Shaping a nanobody against a bacterial carrier domain

At the start of one helix in this target, a carrier domain-containing protein from Bacillaceae, sits the serine of an Asp-Ser-Leu motif, where carrier domains typically attach their phosphopantetheine arm. A nanobody aimed at the surrounding surface was changed in steps, each made on the best design so far, called the reference. Every structure and outcome here was computed, and none was confirmed by experiment.

Target sequence: MTFDQFRQLIADISHAPIEAIQEHSSFRDDIGIDSLQMVNLLVAVAEKTGVSLGNLTDSDDYVSPGNLYYALFGGN

Starting nanobody: EVQLVESGGGLVQAGGSLRLSCVASGIDLSSAVLAWYRQPPGNERDWVATILAGITFYADSVKGRFTVSRDNAKNTLYLQMNSLEPEDTATYYCWDIFNDIWGQGTLVTVSS

The two are predicted to dock like this:
């Protein structure tokens, strides 16, 4: 999954405009993701890619699309 | 306001069991990313387990001995700890990862 594909998935779940969804955007404050939408995003990513969610053990992983993407895919 | 309150800690002999509780308010646990962490005396906090979308993940050191469960009616997360060892001695915290909110912790002491 590319970062642009990941951004589009965030847009689909959050209903935020794609322009608000940048590498350093805050999920909570800039994009407006709540906890349920975050859970739905993570399930969707795992279903589409088979990536493990077990490594998401740091609150910083959940701050921005860049941090979350790196935590999911960057350590591989 | 989100609050997390842990309880159930105490002194237990090696090989024993304890069940910890984390009562949440201000958030629905069924839609939260929650974890258990522990801080051994004089050490940093270590990850124990995470529950996410009904799926649980465990640290290797506790796998097979600890079980996370929840009671949605009580809005409570549980940590069942079996086959306890002195190395499990720590203050145990529950953590709302997405909101970055910690409870105050509950002390577990496992004597040999």
């Amino acid at each position: 999954m590319t970062f642009d594909q990941f951004r589009q998935l965030i847009a689909d779940i959050s209903h935020a405009p794609i322009e608000a969804i940048q590498e350093h955007s805050s999920f909570r404050d800039d994009i407006g993701i709540d906890s349920l939408q975050m859970v739905n995003l993570l399930v969707a990513v795992a279903e589409k890619t088979g990536v493990s969610l077990g490594n998401l053990t740091d609150s910083d992983d959940y701050v921005s699309p860049g941090n979350l993407y790196y935590a999911l895919f960057g350590g591989n | 306001e989100v609050q997390l309150v842990e309880s159930g800690g105490g002194l237990v002999q090696a090989g024993g069991s304890l069940r910890l509780s984390c009562v949440a308010s201000g958030i629905d646990l069924s839609s939260a990313v929650l974890a258990w962490y522990r801080q051994p005396p004089g050490n940093e906090r270590d990850w124990v387990a995470t529950i996410l979308a009904g799926i649980t993940f465990y640290a290797d050191s506790v796998k097979g001995r600890f079980t996370v469960s929840r009671d949605n009616a009580k809005n409570t997360l549980y940590l069942q700890m079996n086959s306890l060892e002195p190395e499990d001695t720590a203050t145990y915290y529950c953590w709302d990862i997405f909101n970055d909110i910690w409870g105050q912790g509950t002390l577990v002491t496992v004597s040999s």

Residues are numbered sequentially along each chain, without an antibody numbering scheme. All substitutions were in the nanobody, whose binding loops are CDR1, CDR2 and CDR3.

The first step was Trp95Tyr/Phe98Met, both in CDR3. Trp95 had rested on target Asp58 and Ser59, and Phe98 among target Arg28, Ile33, Asp34, Ser35 (the motif serine), Met38 and Tyr62. Against the starting reference, the pair lost on predicted binding. No dependable bound structure emerged, and either the smaller ring at 95 or the missing ring at 98 could have been responsible.

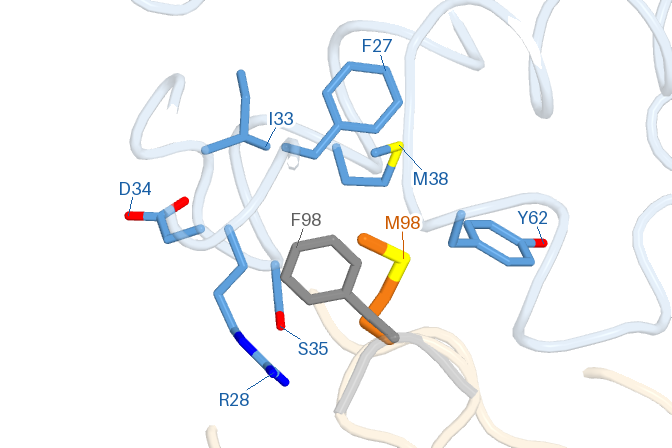
Phe98Met overlaid on the reference pose, with the old side chain gray, the new one orange and target residues, including Met38 and Tyr62, blue. Each close-up shows one of several predicted models, with close polar atoms joined by dashes; the discussion ignores those that don't recur across predictions.

Phe98His/Asp100Asn put a smaller, more polar ring at 98 and removed the charge from Asp100, which had lain against target Ser59. The combination was predicted to impair binding. Its placement on the target was uncertain, so contacts could not explain the result.

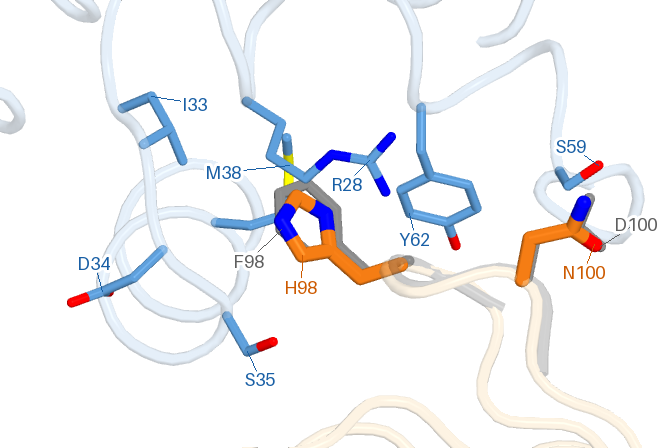
Phe98His/Asp100Asn overlaid on the reference pose near target Ser35, Met38, Ser59 and Tyr62.

Ser31Asp/Trp95Glu/Phe98Thr replaced the same two CDR3 aromatics along with Ser31, a CDR1 neighbor of target Leu36. The variant's predicted grip loosened, and it had no reliable pose. Losing two rings may have cost packing, and a glutamate near target Asp58 may have been repelled.

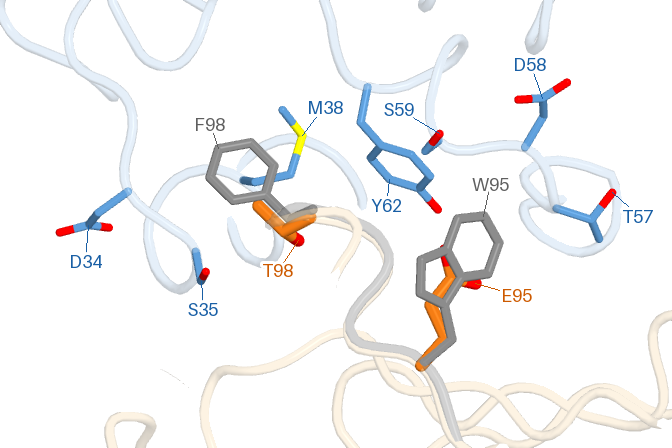
Trp95Glu and Phe98Thr overlaid on the reference pose beside target Met38, Asp58, Ser59 and Tyr62.

Phe98Tyr added a single hydroxyl to the ring lying among target Ile33, Met38 and Tyr62. With this substitution, binding was predicted to improve, and the variant became the reference. Tyr98 kept the phenylalanine's contacts, reached target Phe27 and hydrogen-bonded to the backbone of target Ile33. It seemed to gain a polar anchor without sacrificing packing.

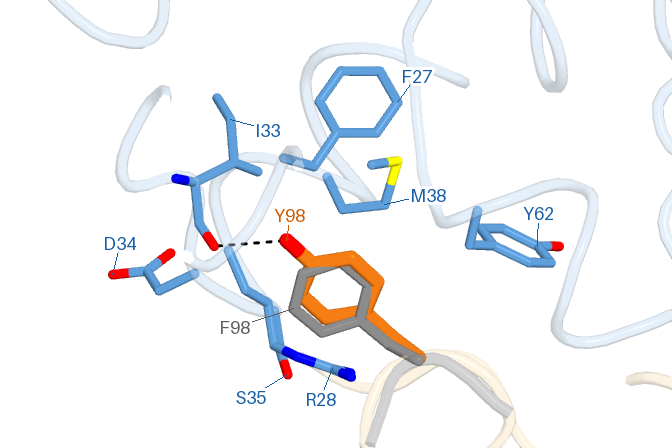
Phe98Tyr among target Phe27, Ile33, Met38 and Tyr62.

Next came Leu52Trp in CDR2, where the leucine had nestled against target Leu42 and Leu53. Against the reference, it lost on computed binding by a wide margin. No trustworthy pose was found, but the double ring was plausibly too bulky for this hydrophobic spot.

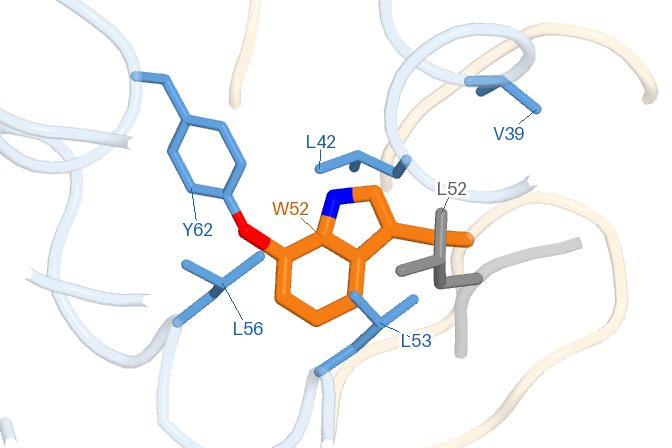
Leu52Trp beside target Val39, Leu42 and Leu53.

Ile27Phe/Ile97Val/Asn99Ser spanned CDR1 and CDR3. Ile27 had grazed target Ser35, Asn99 had hydrogen-bonded to that serine, and Ile97 had leaned on target Ser59 and Tyr62. The trio was expected to impair binding severely, and the complex was ill defined. A lost hydrogen bond, thinner packing or crowding by the new ring could each have contributed.

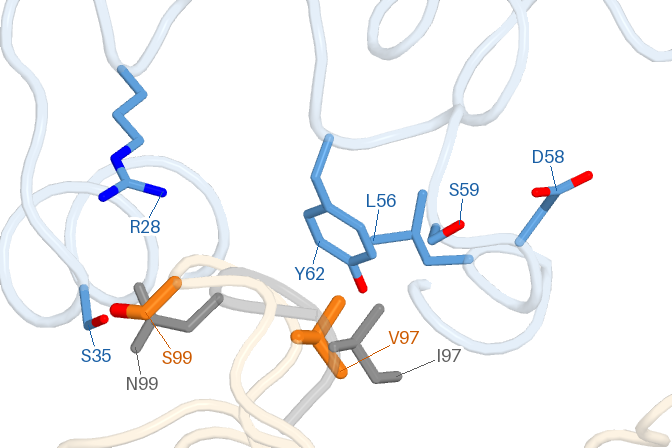
Ile97Val and Asn99Ser near target Ser35, Ser59 and Tyr62.

Leu52Trp/Phe57Tyr/Asp100Leu combined the tryptophan with two other changes. Phe57 in CDR2 had covered target Leu53 and Gly54, while Asp100 now only brushed target Ser59. The modelled grip loosened greatly, with no settled pose. Leu52Trp had done similar harm alone, and its companions evidently did not rescue it.

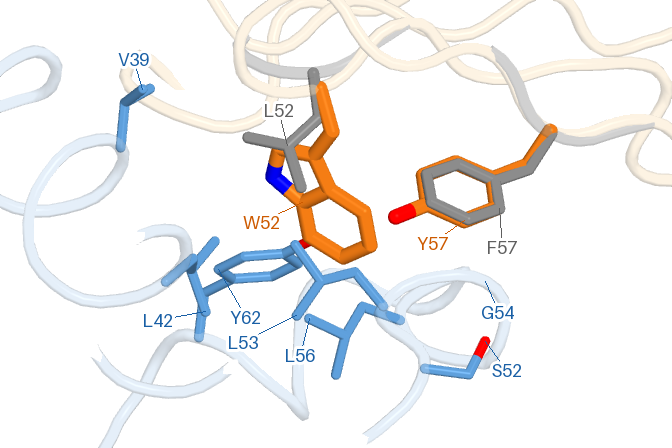
Leu52Trp and Phe57Tyr overlaid on the reference pose by target Leu42, Leu53 and Gly54.

Tyr98Asn exchanged the ring that stretched from target Tyr62 to the Ile33 backbone for a short amide. With asparagine there, binding was expected to weaken sharply. The structure was too uncertain to read, but the result suggested that a hydrogen-bonding group could not stand in for the ring's reach and surface.

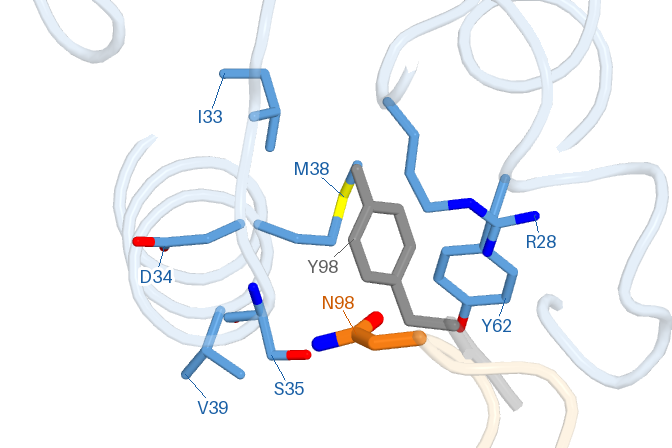
Tyr98Asn overlaid on the reference pose among target Ile33, Ser35, Met38 and Tyr62.

Ser31Ala/Ala53Ser removed a hydroxyl beside target Leu36 and added one in CDR2, where Ala53 had skimmed target Val39 and Val43. The pair roughly tied with the reference on predicted binding and was not kept. Both new residues retained the old contacts, although binder Tyr98 slipped off target Arg28. Either small side chain appeared acceptable at these positions.

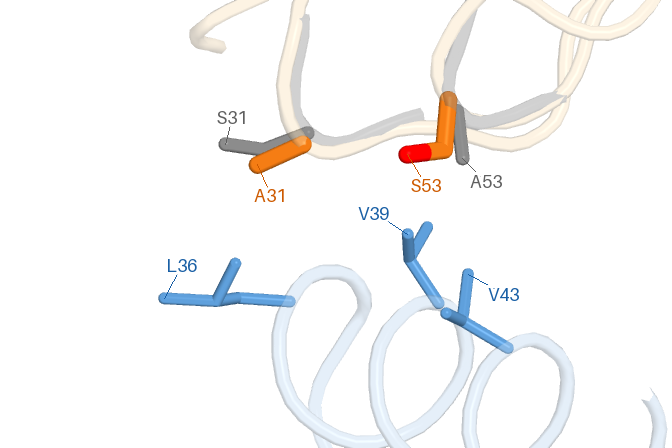
Ser31Ala/Ala53Ser with target Leu36, Val39 and Val43.

Gly54Tyr/Ile97Leu gave a ring to a CDR2 glycine that had no lasting target contact, and reshaped the side chain lying on target Ser59 and Tyr62. This was predicted to improve binding, and both substitutions were carried forward. Tyr54 just reached target Glu47, and Leu97 kept the isoleucine's partners. Target Ser59 lost touch with binder Trp95 but gained packing and a hydrogen bond from binder Asp100, so part of the benefit may have been indirect.

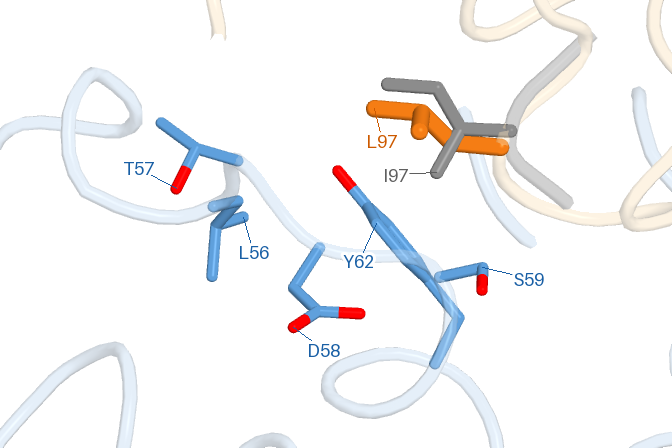
Ile97Leu beside target Leu56, Ser59 and Tyr62.

Phe57Asp/Leu97His/Tyr98Phe followed. Phe57 had lain over target Leu53 and Gly54, Leu97 had touched target Ser59 and Tyr62, and Tyr98 had held its hydrogen bond to target Ile33. The predicted grip tightened, making this the new reference. Asp57 hydrogen-bonded to target Ser52 and the Leu53 backbone, while His97 packed against target Leu56 and Tyr62 and hydrogen-bonded to the latter. Phe98 settled on target Ser35, Met38, Val39 and Tyr62.

The nanobody's framework contacts shifted too: Tyr37 and Trp47 let go of target Thr57, and Trp47 met target Gly54. The new polar bonds may have supported a slightly different seating, though no single substitution could be credited.

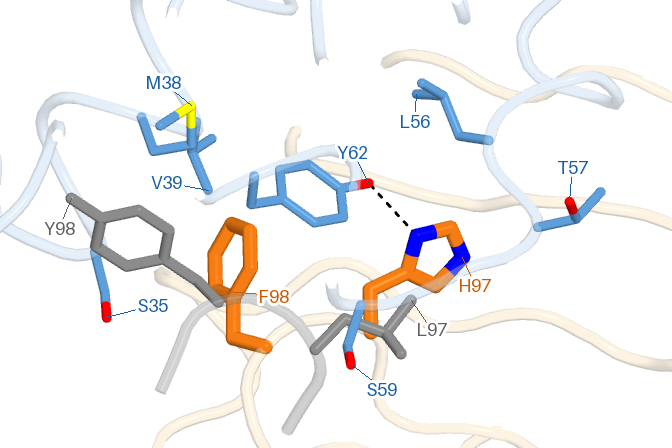
Leu97His and Tyr98Phe with target Met38, Val39, Leu56 and Tyr62.

Val33Ala trimmed a CDR1 residue in glancing contact with target Val39, Leu42 and Tyr62. With alanine in its place, binding was predicted to weaken. Ala33 made no consistent target contact, although binder Phe98 picked up target Leu42. The valine had presumably filled useful space despite its light touch.

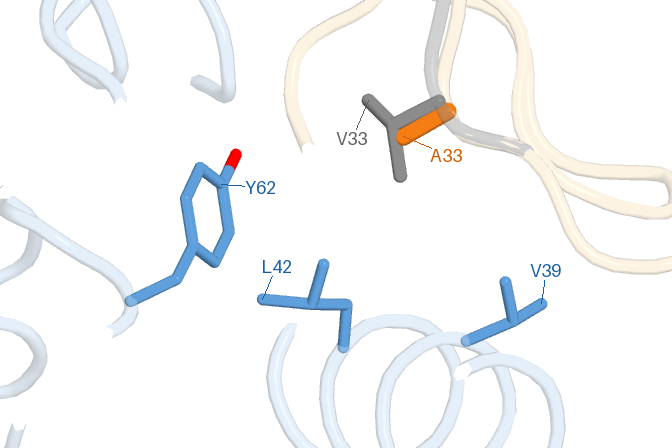
Val33Ala facing target Val39, Leu42 and Tyr62.

Ile55Ser placed a small polar residue where the CDR2 isoleucine had pressed on target Val43. Against the reference, it lost heavily on modelled binding. The variant could not be placed reliably, but the loss suggested that this part of the target helix needed a hydrophobic partner.

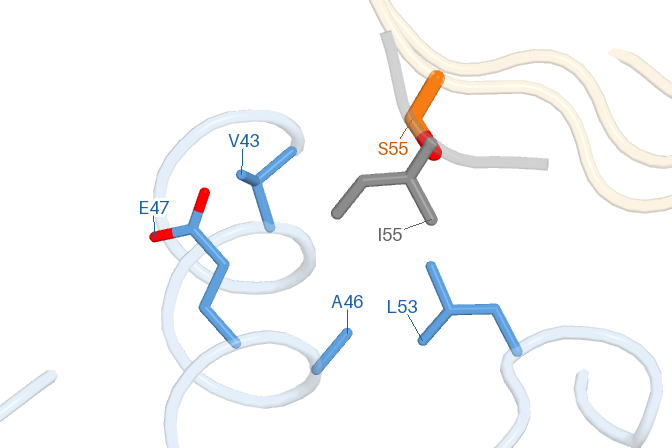
Ile55Ser near target Val43, Ala46, Glu47 and Leu53.

Phe98Tyr then came up again, this time on a ring touching target Ser35, Met38, Val39 and Tyr62. Here it was predicted to impair binding badly. Tyr98 regained the hydrogen bond to the target Ile33 backbone, and its own backbone bonded to target Arg28. Some packing was gained elsewhere, but binder Ser31, Tyr54 and Asp57 lost their packing against target Ser35, Glu47 and Leu53, respectively. The hydroxyl that had helped earlier may now have drawn the nanobody out of the seating its other residues favored.

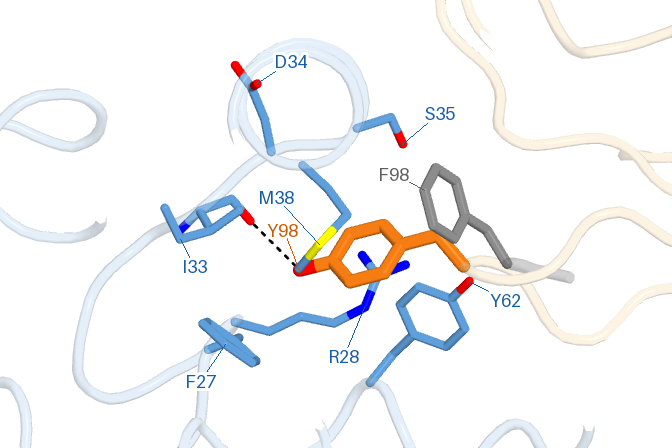
Phe98Tyr with target Arg28, Ile33, Ser35, Met38 and Tyr62.

Tyr54Met/Phe98Tyr joined that change to the replacement of Tyr54, which in the reference lay against target Val43 and Glu47 and hydrogen-bonded to the glutamate. The computed grip loosened markedly, and no clear pose remained. Methionine could not donate that bond, but Phe98Tyr alone might have accounted for the loss.

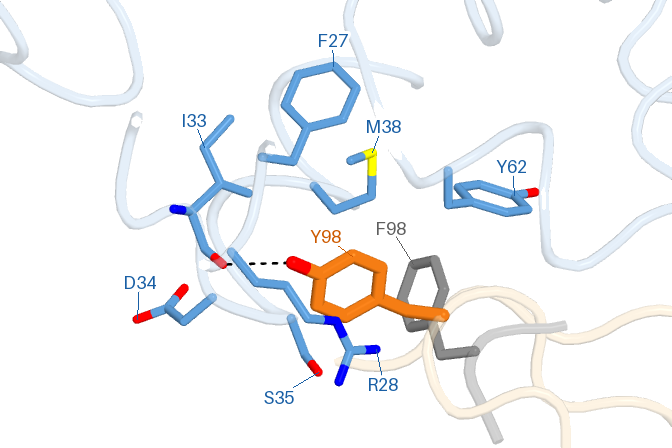
Phe98Tyr, from Tyr54Met/Phe98Tyr, near target Ile33, Met38 and Tyr62.

Ala53Lys/Phe98Pro brought a long, charged side chain to the edge of target Val39 and Val43, and put proline in place of the ring beside target Met38 and Tyr62. With both introduced, binding was expected to weaken greatly. There was no credible pose to inspect, though proline would remove aromatic packing and constrain the loop, and lysine would be a poor match for two valines.

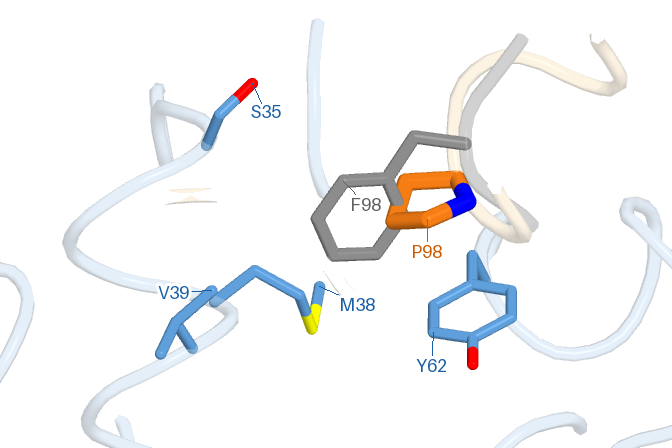
Phe98Pro beside target Ser35, Met38, Val39 and Tyr62.

Tyr54Phe/Ile55Leu/Phe98Tyr removed the hydroxyl bonded to target Glu47, altered the branching against target Val43 and restored the hydroxyl at 98. The set fell far behind the reference on predicted binding, and its placement was unresolved. Because Phe98Tyr was already costly in this background, the step said little about the other two substitutions.

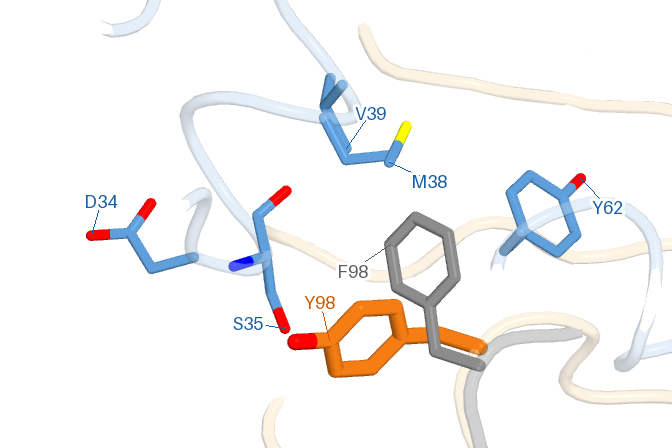
Phe98Tyr, from the triple substitution, overlaid on the reference pose near target Ser35, Met38 and Tyr62.

Leu52Val/Ile55Val shortened two CDR2 side chains by one carbon each. Leu52 had touched target Leu42 and Leu53, and Ile55 had touched target Val43. The pair was predicted to improve binding and became the reference. Val52 lay on target Val39 and Leu42, while Val55 stayed on target Val43. Compact hydrophobic residues may have fitted the helix more comfortably, although neither was tested alone.

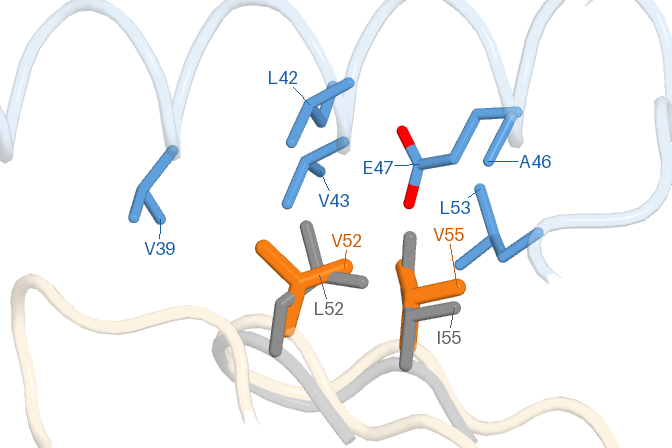
Leu52Val/Ile55Val against target Val39, Leu42, Val43 and Leu53.

That variant was the best design overall, with a confidently modelled interface and far better predicted binding than the start. Its net changes were Leu52Val/Gly54Tyr/Ile55Val/Phe57Asp/Ile97His, with position 98 back at phenylalanine.

Final nanobody: EVQLVESGGGLVQAGGSLRLSCVASGIDLSSAVLAWYRQPPGNERDWVATIVAYVTDYADSVKGRFTVSRDNAKNTLYLQMNSLEPEDTATYYCWDHFNDIWGQGTLVTVSS

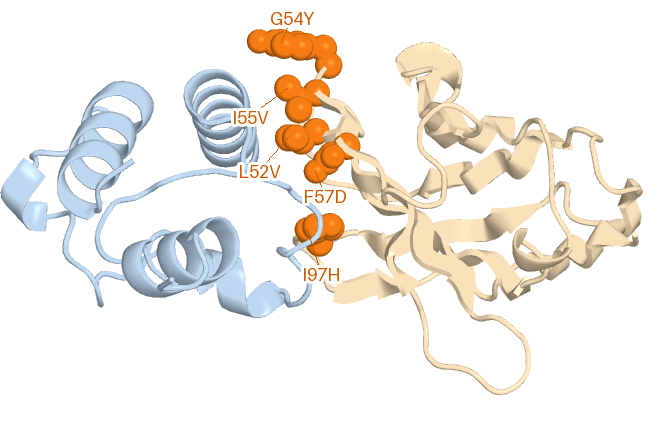
The whole final complex, with the target pale blue, the nanobody pale orange and side chains that differ from the start as orange spheres.

For this target, the predictions favored an interface carried by CDR3 and CDR2. In CDR3, that meant an aromatic ring at 98 against target Ser35, Met38, Val39 and Tyr62, and a histidine at 97 hydrogen-bonding to that tyrosine, with binder Trp95 and Asp100 covering target Thr57 to Ser59. In CDR2, it meant compact hydrophobic residues at 52 and 55 along target Val39, Leu42 and Val43. Polar partners flanked them: tyrosine at 54 for target Glu47, and aspartate at 57 for target Ser52 and the Leu53 backbone. The retained changes arrived in groups, so their individual worth remained uncertain.

The predictions argued against tryptophan at binder position 52, serine at 55, alanine at 33 and giving up the six-membered ring at 98. The choice of ring depended on the rest of the binder: tyrosine was favored in the starting design, but phenylalanine was strongly preferred in the later one carrying Tyr54, Asp57 and His97.